Side-chain changes in a minibinder against an ACB domain-containing protein

The starting design was a 65-residue minibinder of three helices, set against a loop and the neighbouring helical surface of an ACB domain-containing protein from leotiomyceta.

Target sequence: MSLQERFEKATVDVKKLNNATNSEKLEFYGLFKQASGETINPDNKPSRWQIEASAKYSAWEKVSELSVEEAKERYIELFEKLKAKYGLQEEEEK

Starting design: SEEITMMALNAKTSEEKLEAIRLMYRELMRMINSGEGSPEEIRQGIEAIKKARREFRRMLEAEAQ

Here is the predicted structure of the unmutated complex.
Amino acid sequence: MSLQERFEKATVDVKKLNNATNSEKLEFYGLFKQASGETINPDNKPSRWQIEASAKYSAWEKVSELSVEEAKERYIELFEKLKAKYGLQEEEEK
Amino acid sequence: SEEITMMALNAKTSEEKLEAIRLMYRELMRMINSGEGSPEEIRQGIEAIKKARREFRRMLEAEAQ
């Protein structure tokens, strides 16, 4: 499978992770934004009082120097690490 | 700071929400006393604390029922 196909699969499967913390969810968010090809814009930095927006901005900023390819690779790596740690949800998915 | 952000984001119990409010107020007062932050950012902090207190009050009222 290509990097893009592996990345897309991971973005779907991440919703099945058991017990991911908010910090871990934010890490996925930052890598996802960087993998999108968008460039973080400091002019859009939310205030410290916008709790969720500020956390998301910070998570993206931390990975903003990665290339798109590096961000996709890191996303997949993080997913595999957390899958091993928490397992996937055995949703009655169907 | 990031500490206050994560505390507020992670707060689930009424005790945790109250602690998050206390930390936000402490940060707001620190900013006011040091002169940090624009007037608009200070107003945003006041409104954020008001919102958090309303949510906390609603949680306590729901628990009392």

The binder's first helix lay across target Ile51 and Ala55, with polar links to target Asn22 and Lys62. Its other two helices surrounded Trp49 of the target loop, while binder Glu27, Glu36 and Glu41 formed salt bridges with target Arg48. All structures and outcomes were computed rather than measured, and real binding may differ.

Each candidate was made from the best design so far, called the parent. Residues below belong to the binder unless marked as the target's.

(1) Here aspartate in place of Glu27 lowered predicted binding. The shorter side chain kept its salt bridge to target Arg48 but no longer rested against target Trp49, and Glu36 and Glu41 lost their bridges to the arginine. These surrounding losses may explain the decline.

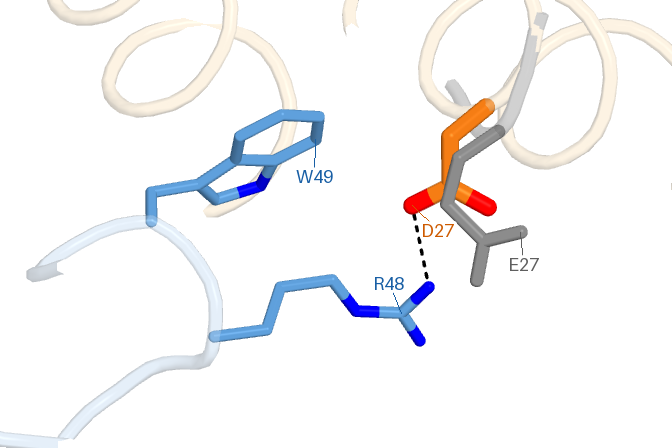
Aspartate (orange) in place of Glu27 (gray), with target Arg48 and Trp49 (blue). In every panel, a dashed line is a polar contact in that particular model; the text follows the consensus of the predictions, so the two can differ.

(2) Threonine in place of Asn10 yielded a binder expected to grip less firmly than the parent. Asparagine had hydrogen-bonded to target Asn22, whereas threonine only grazed it, probably because its polar group had less reach.

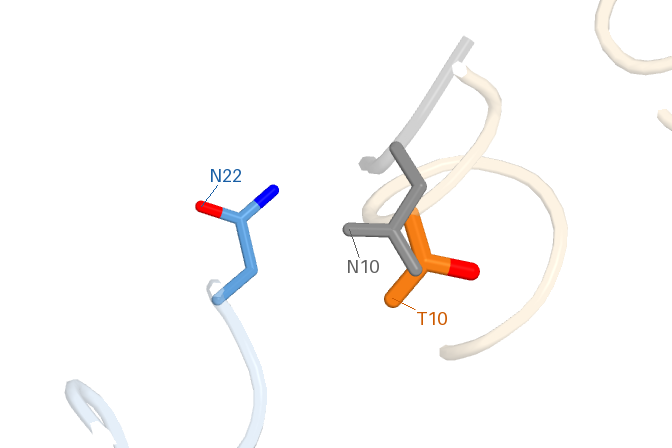
Threonine in place of Asn10, with target Asn22.

(3) Isoleucine in place of Thr5, alanine in place of Leu23 and leucine in place of Gln44 improved predicted binding, and this candidate became the parent. Ile5 offered a more hydrophobic surface to the same nonpolar partners, target Ile51 and Ala55. Leu44 stayed against target Trp49, Glu41 took over the hydrogen bond to target Ser47, and position 23 remained out of contact. No single change could be credited.

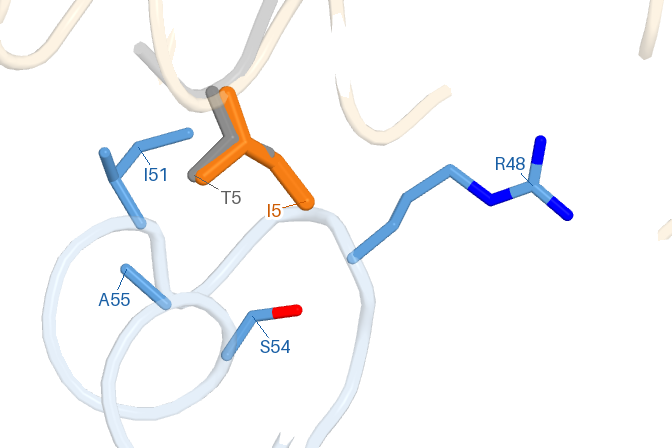
Isoleucine in place of Thr5, with target Ile51 and Ala55.

(4) Aspartate in place of Asn10 kept modelled binding steady and was not carried forward. Similar in size to asparagine, it preserved the hydrogen bond to target Asn22, suggesting that this bond mattered more than charge.

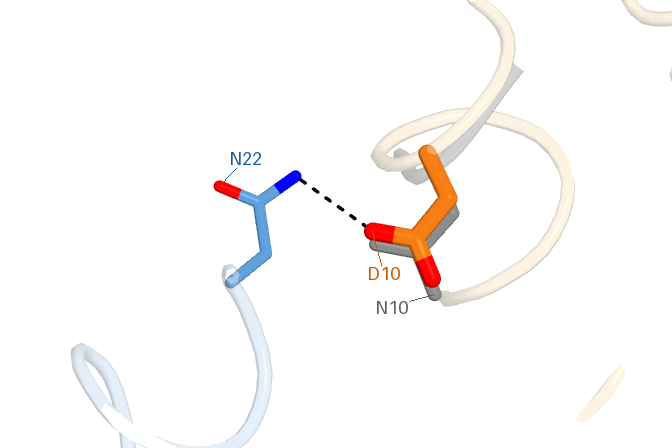
Aspartate in place of Asn10, with target Asn22.

(5) Aspartate in place of Glu2, valine in place of Leu28 and threonine in place of Ala48 gave a looser predicted grip. The shorter Asp2 lost a hydrogen bond to target Ser58 and a salt bridge to target Lys62. Val28 still touched target Trp49, and Thr48 hydrogen-bonded to that residue's backbone, but this apparently did not offset the losses, which included the Glu36 bridge.

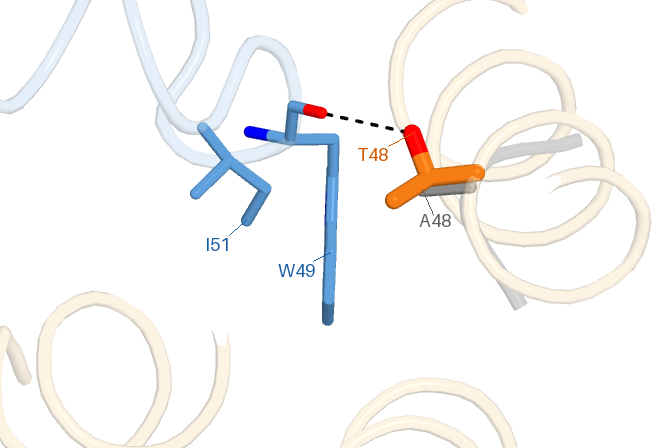
Threonine in place of Ala48, with target Trp49 and Ile51.

(6) Isoleucine in place of Leu9, valine in place of Glu27 and glutamine in place of Glu36 weakened computed binding. Ile9 added contact with target Asn22 and Ala55, but Asn10 lost its hydrogen bond. Neither Val27 nor Gln36 could form a salt bridge with target Arg48, plausibly the larger cost.

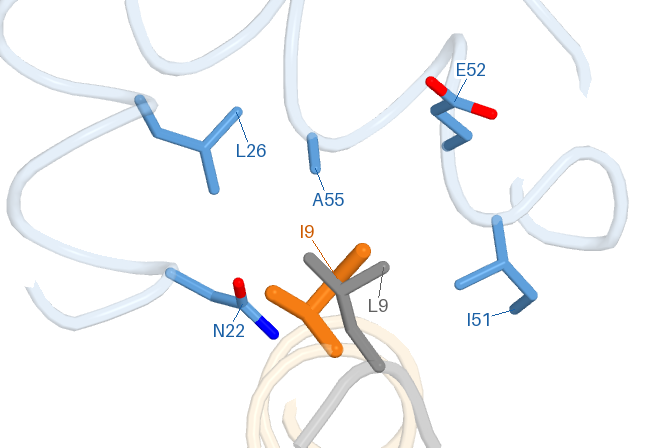
Isoleucine in place of Leu9, with target Asn22, Ile51 and Ala55.

(7) Here methionine in place of Ile5, phenylalanine in place of Leu9 and lysine in place of Leu28 sharply lowered predicted binding. The binder could not be placed reliably, so its contacts were unknown. Crowding near target Ile51 and a charge beside target Trp49 were both possible causes.

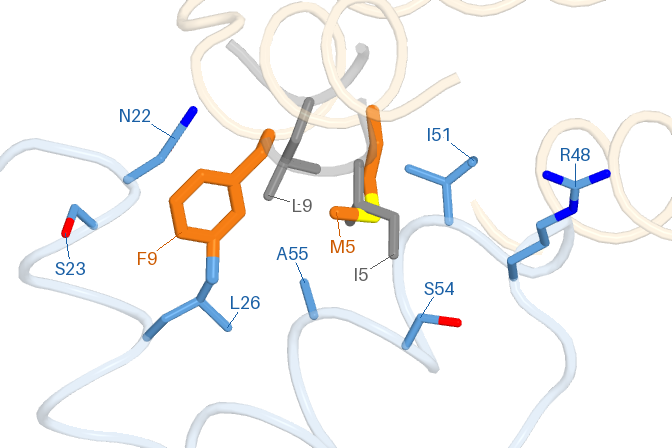
Phenylalanine in place of Leu9 and methionine in place of Ile5, with target Asn22, Ile51 and Ala55.

(8) Valine in place of Ala8 yielded a binder predicted to hold the target more firmly, and it became the parent. Both residues lay against target Ile51, and valine's extra methyl groups probably filled the space beside that hydrophobic side chain better.

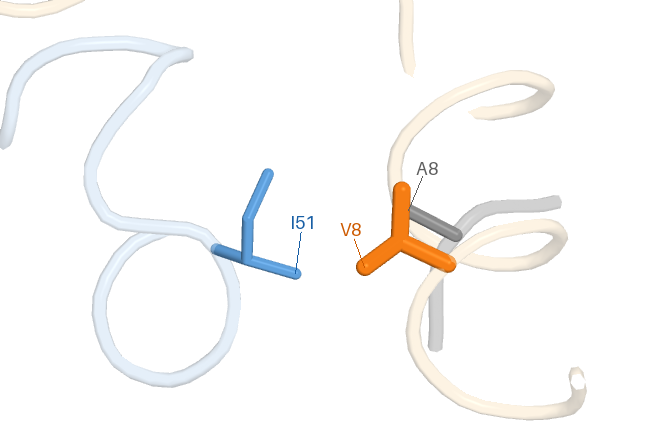
Valine in place of Ala8, with target Ile51.

(9) Aspartate in place of Ile5, serine in place of Met6 and methionine in place of Val8 greatly weakened modelled binding. Asp5 gained a hydrogen bond to target Ser54 but set a charge against target Ile51, which Met8 scarcely reached. Ser6 gave up the contact with target Leu26. Together, the changes appeared to erode the first helix's hydrophobic face.

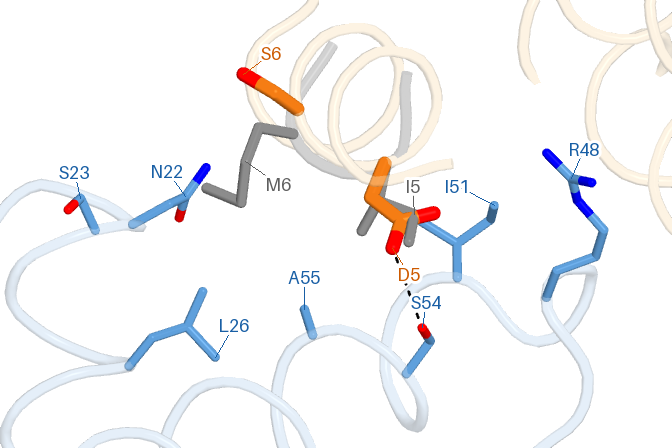
Aspartate in place of Ile5 and serine in place of Met6, with target Leu26, Ile51 and Ser54.

(10) Tyrosine in place of Phe56 left predicted binding about level, and the parent was kept. Neither ring made lasting contact with the target.

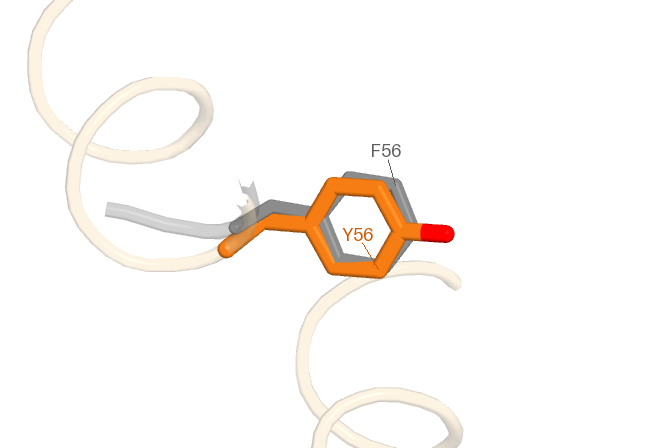
Tyrosine in place of Phe56, with no target residue close enough to draw.

(11) Leucine in place of Gly45 produced a binder expected to grip far less firmly. Glycine had only brushed target Trp49. Leucine pressed against it, while Glu2, Ile5 and Met6 lost contact with target Lys62, Ala55 and Leu26, respectively. The added bulk may have shifted the whole binder.

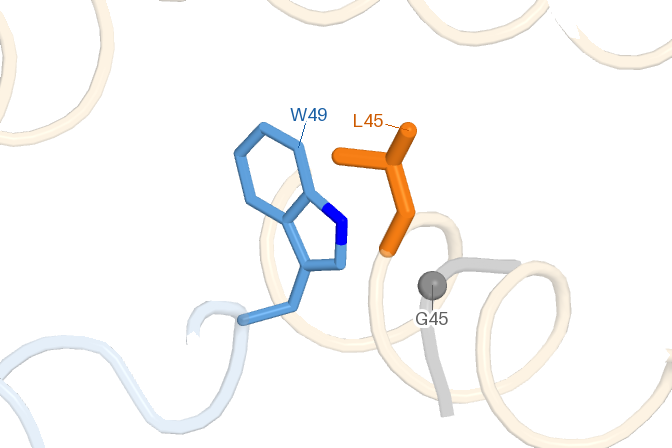
Leucine in place of Gly45, with target Trp49.

(12) Arginine in place of Glu61 had essentially no effect on computed binding and was not retained. The charge was reversed at a position that engaged the target neither before nor after.

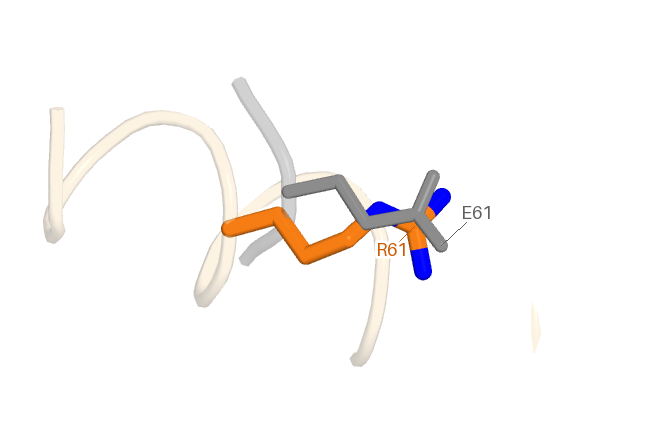
Arginine in place of Glu61, with no target residue close enough to draw.

(13) Here glutamine in place of Glu16 kept predicted binding steady, leaving the parent in place. Both residues lay outside the interface, so removing the charge broke no lasting contact with the target.

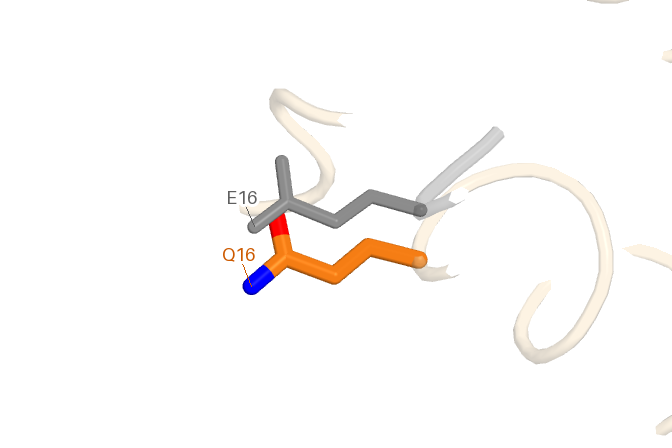
Glutamine in place of Glu16, with no target residue close enough to draw.

(14) Lysine in place of Glu19, aspartate in place of Glu27 and arginine in place of Glu61 gave a modelled grip about as firm as the parent's, and none was kept. Positions 19 and 61 stayed clear of the target. Glu36 again lost its bridge to target Arg48, but Glu41 kept its own, and Asp27 held both that arginine and target Trp49. The contrast with candidate 1 suggested that aspartate's cost depended on the surrounding sequence.

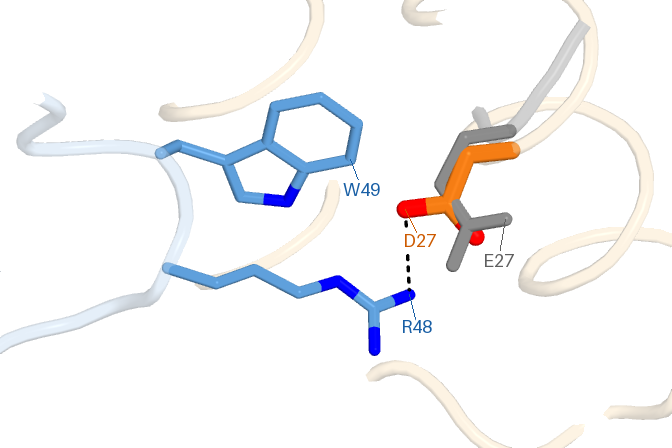
Aspartate in place of Glu27, with target Arg48 and Trp49.

(15) Phenylalanine in place of Leu28, arginine in place of Glu36 and valine in place of Leu44 weakened predicted binding. Phe28 and Val44 still met target Trp49, but Met24 no longer did. Target Arg48 lost its contact with Met31 and its acidic partner at position 36. Altered packing, reversed charge or both could have been responsible.

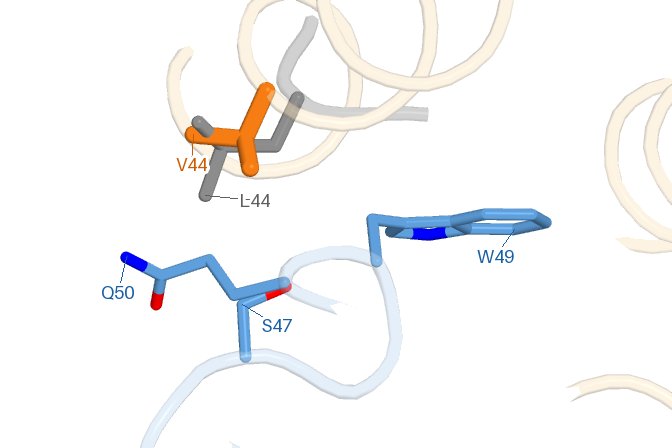
Valine in place of Leu44, with target Ser47, Trp49 and Gln50.

(16) Glutamine in place of Leu44 held computed binding steady, and leucine was retained. The restored glutamine lay against target Trp49 and reclaimed the hydrogen bond to target Ser47 from Glu41. This suggested that the gain in candidate 3 owed more to Ile5 or Ala23.

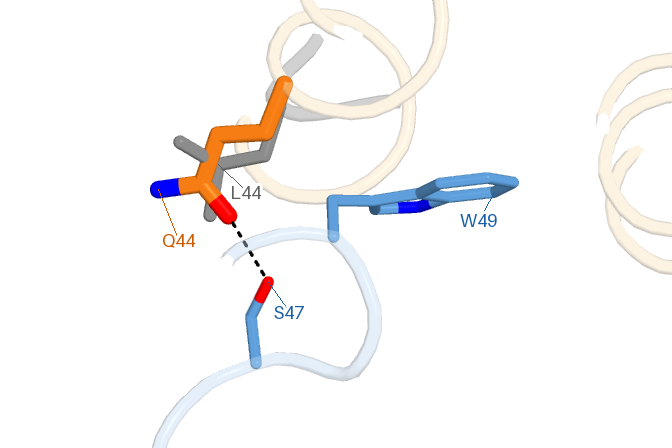
Glutamine in place of Leu44, with target Ser47 and Trp49.

(17) Asparagine in place of Leu9, serine in place of Leu28 and arginine in place of Glu41 yielded a far weaker predicted grip. No dependable arrangement of the complex emerged, so any explanation was tentative. The changes removed hydrophobic partners of target Ile51 and Trp49 and put a positive charge where an acid had paired with target Arg48.

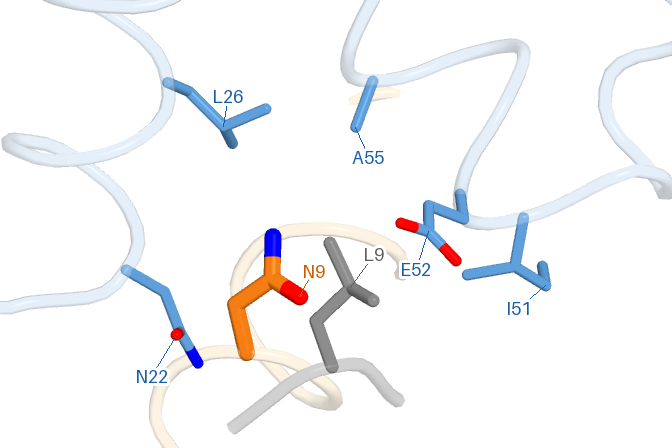
Asparagine in place of Leu9, laid onto the parent's pose, with target Asn22, Leu26 and Ile51.

(18) Alanine in place of Gly45 greatly weakened predicted binding. Its methyl group met target Trp49, but Leu28 lost contact with that residue, Met31 with target Arg48, and Asn10 lost its hydrogen bond to target Asn22. As with leucine, there seemed to be no room for a side chain here.

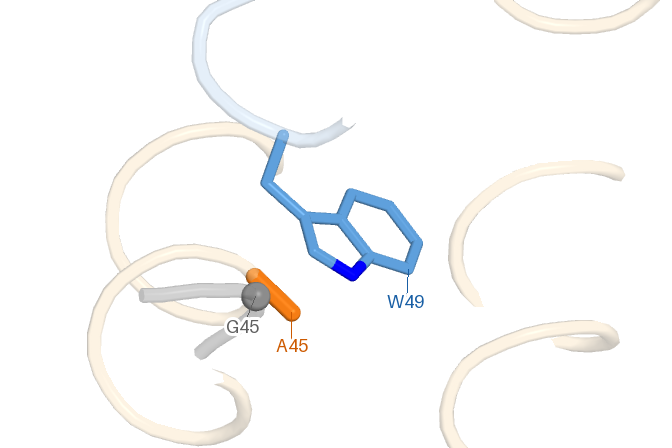
Alanine in place of Gly45, with target Trp49.

The best design was candidate 8, which differed from the start by Ile5, Val8, Ala23 and Leu44. It was predicted to bind far better than the starting design, and its interface was modelled with confidence.

Final design: SEEIIMMVLNAKTSEEKLEAIRAMYRELMRMINSGEGSPEEIRLGIEAIKKARREFRRMLEAEAQ

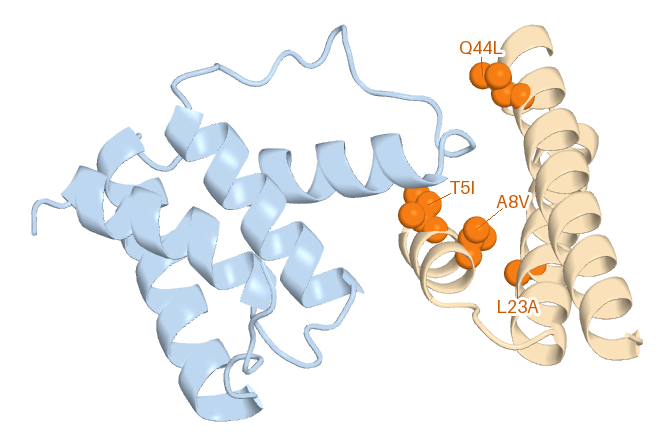
The final complex, with the target pale blue, the binder pale orange and side chains that differ from the start as orange spheres.

The predictions favored a hydrophobic face on the first helix, with Ile5, Val8 and Leu9 over target Ile51 and Met6 against target Leu26. Flanking it, they favored glutamate at position 2 for target Lys62, and asparagine or aspartate at position 10 for target Asn22. Target Trp49 was best accommodated by Met24, Leu28, Met31 and Ala48, with leucine or glutamine at position 44 and glycine at 45, while target Arg48 was best matched by acids at 27, 36 and 41. Several of these preferences rested on combined changes or on contacts alone. The predictions argued most directly against any side chain at position 45, and more tentatively against polar or charged residues at 5, 6, 9 and 28 and the removal of acids around target Arg48.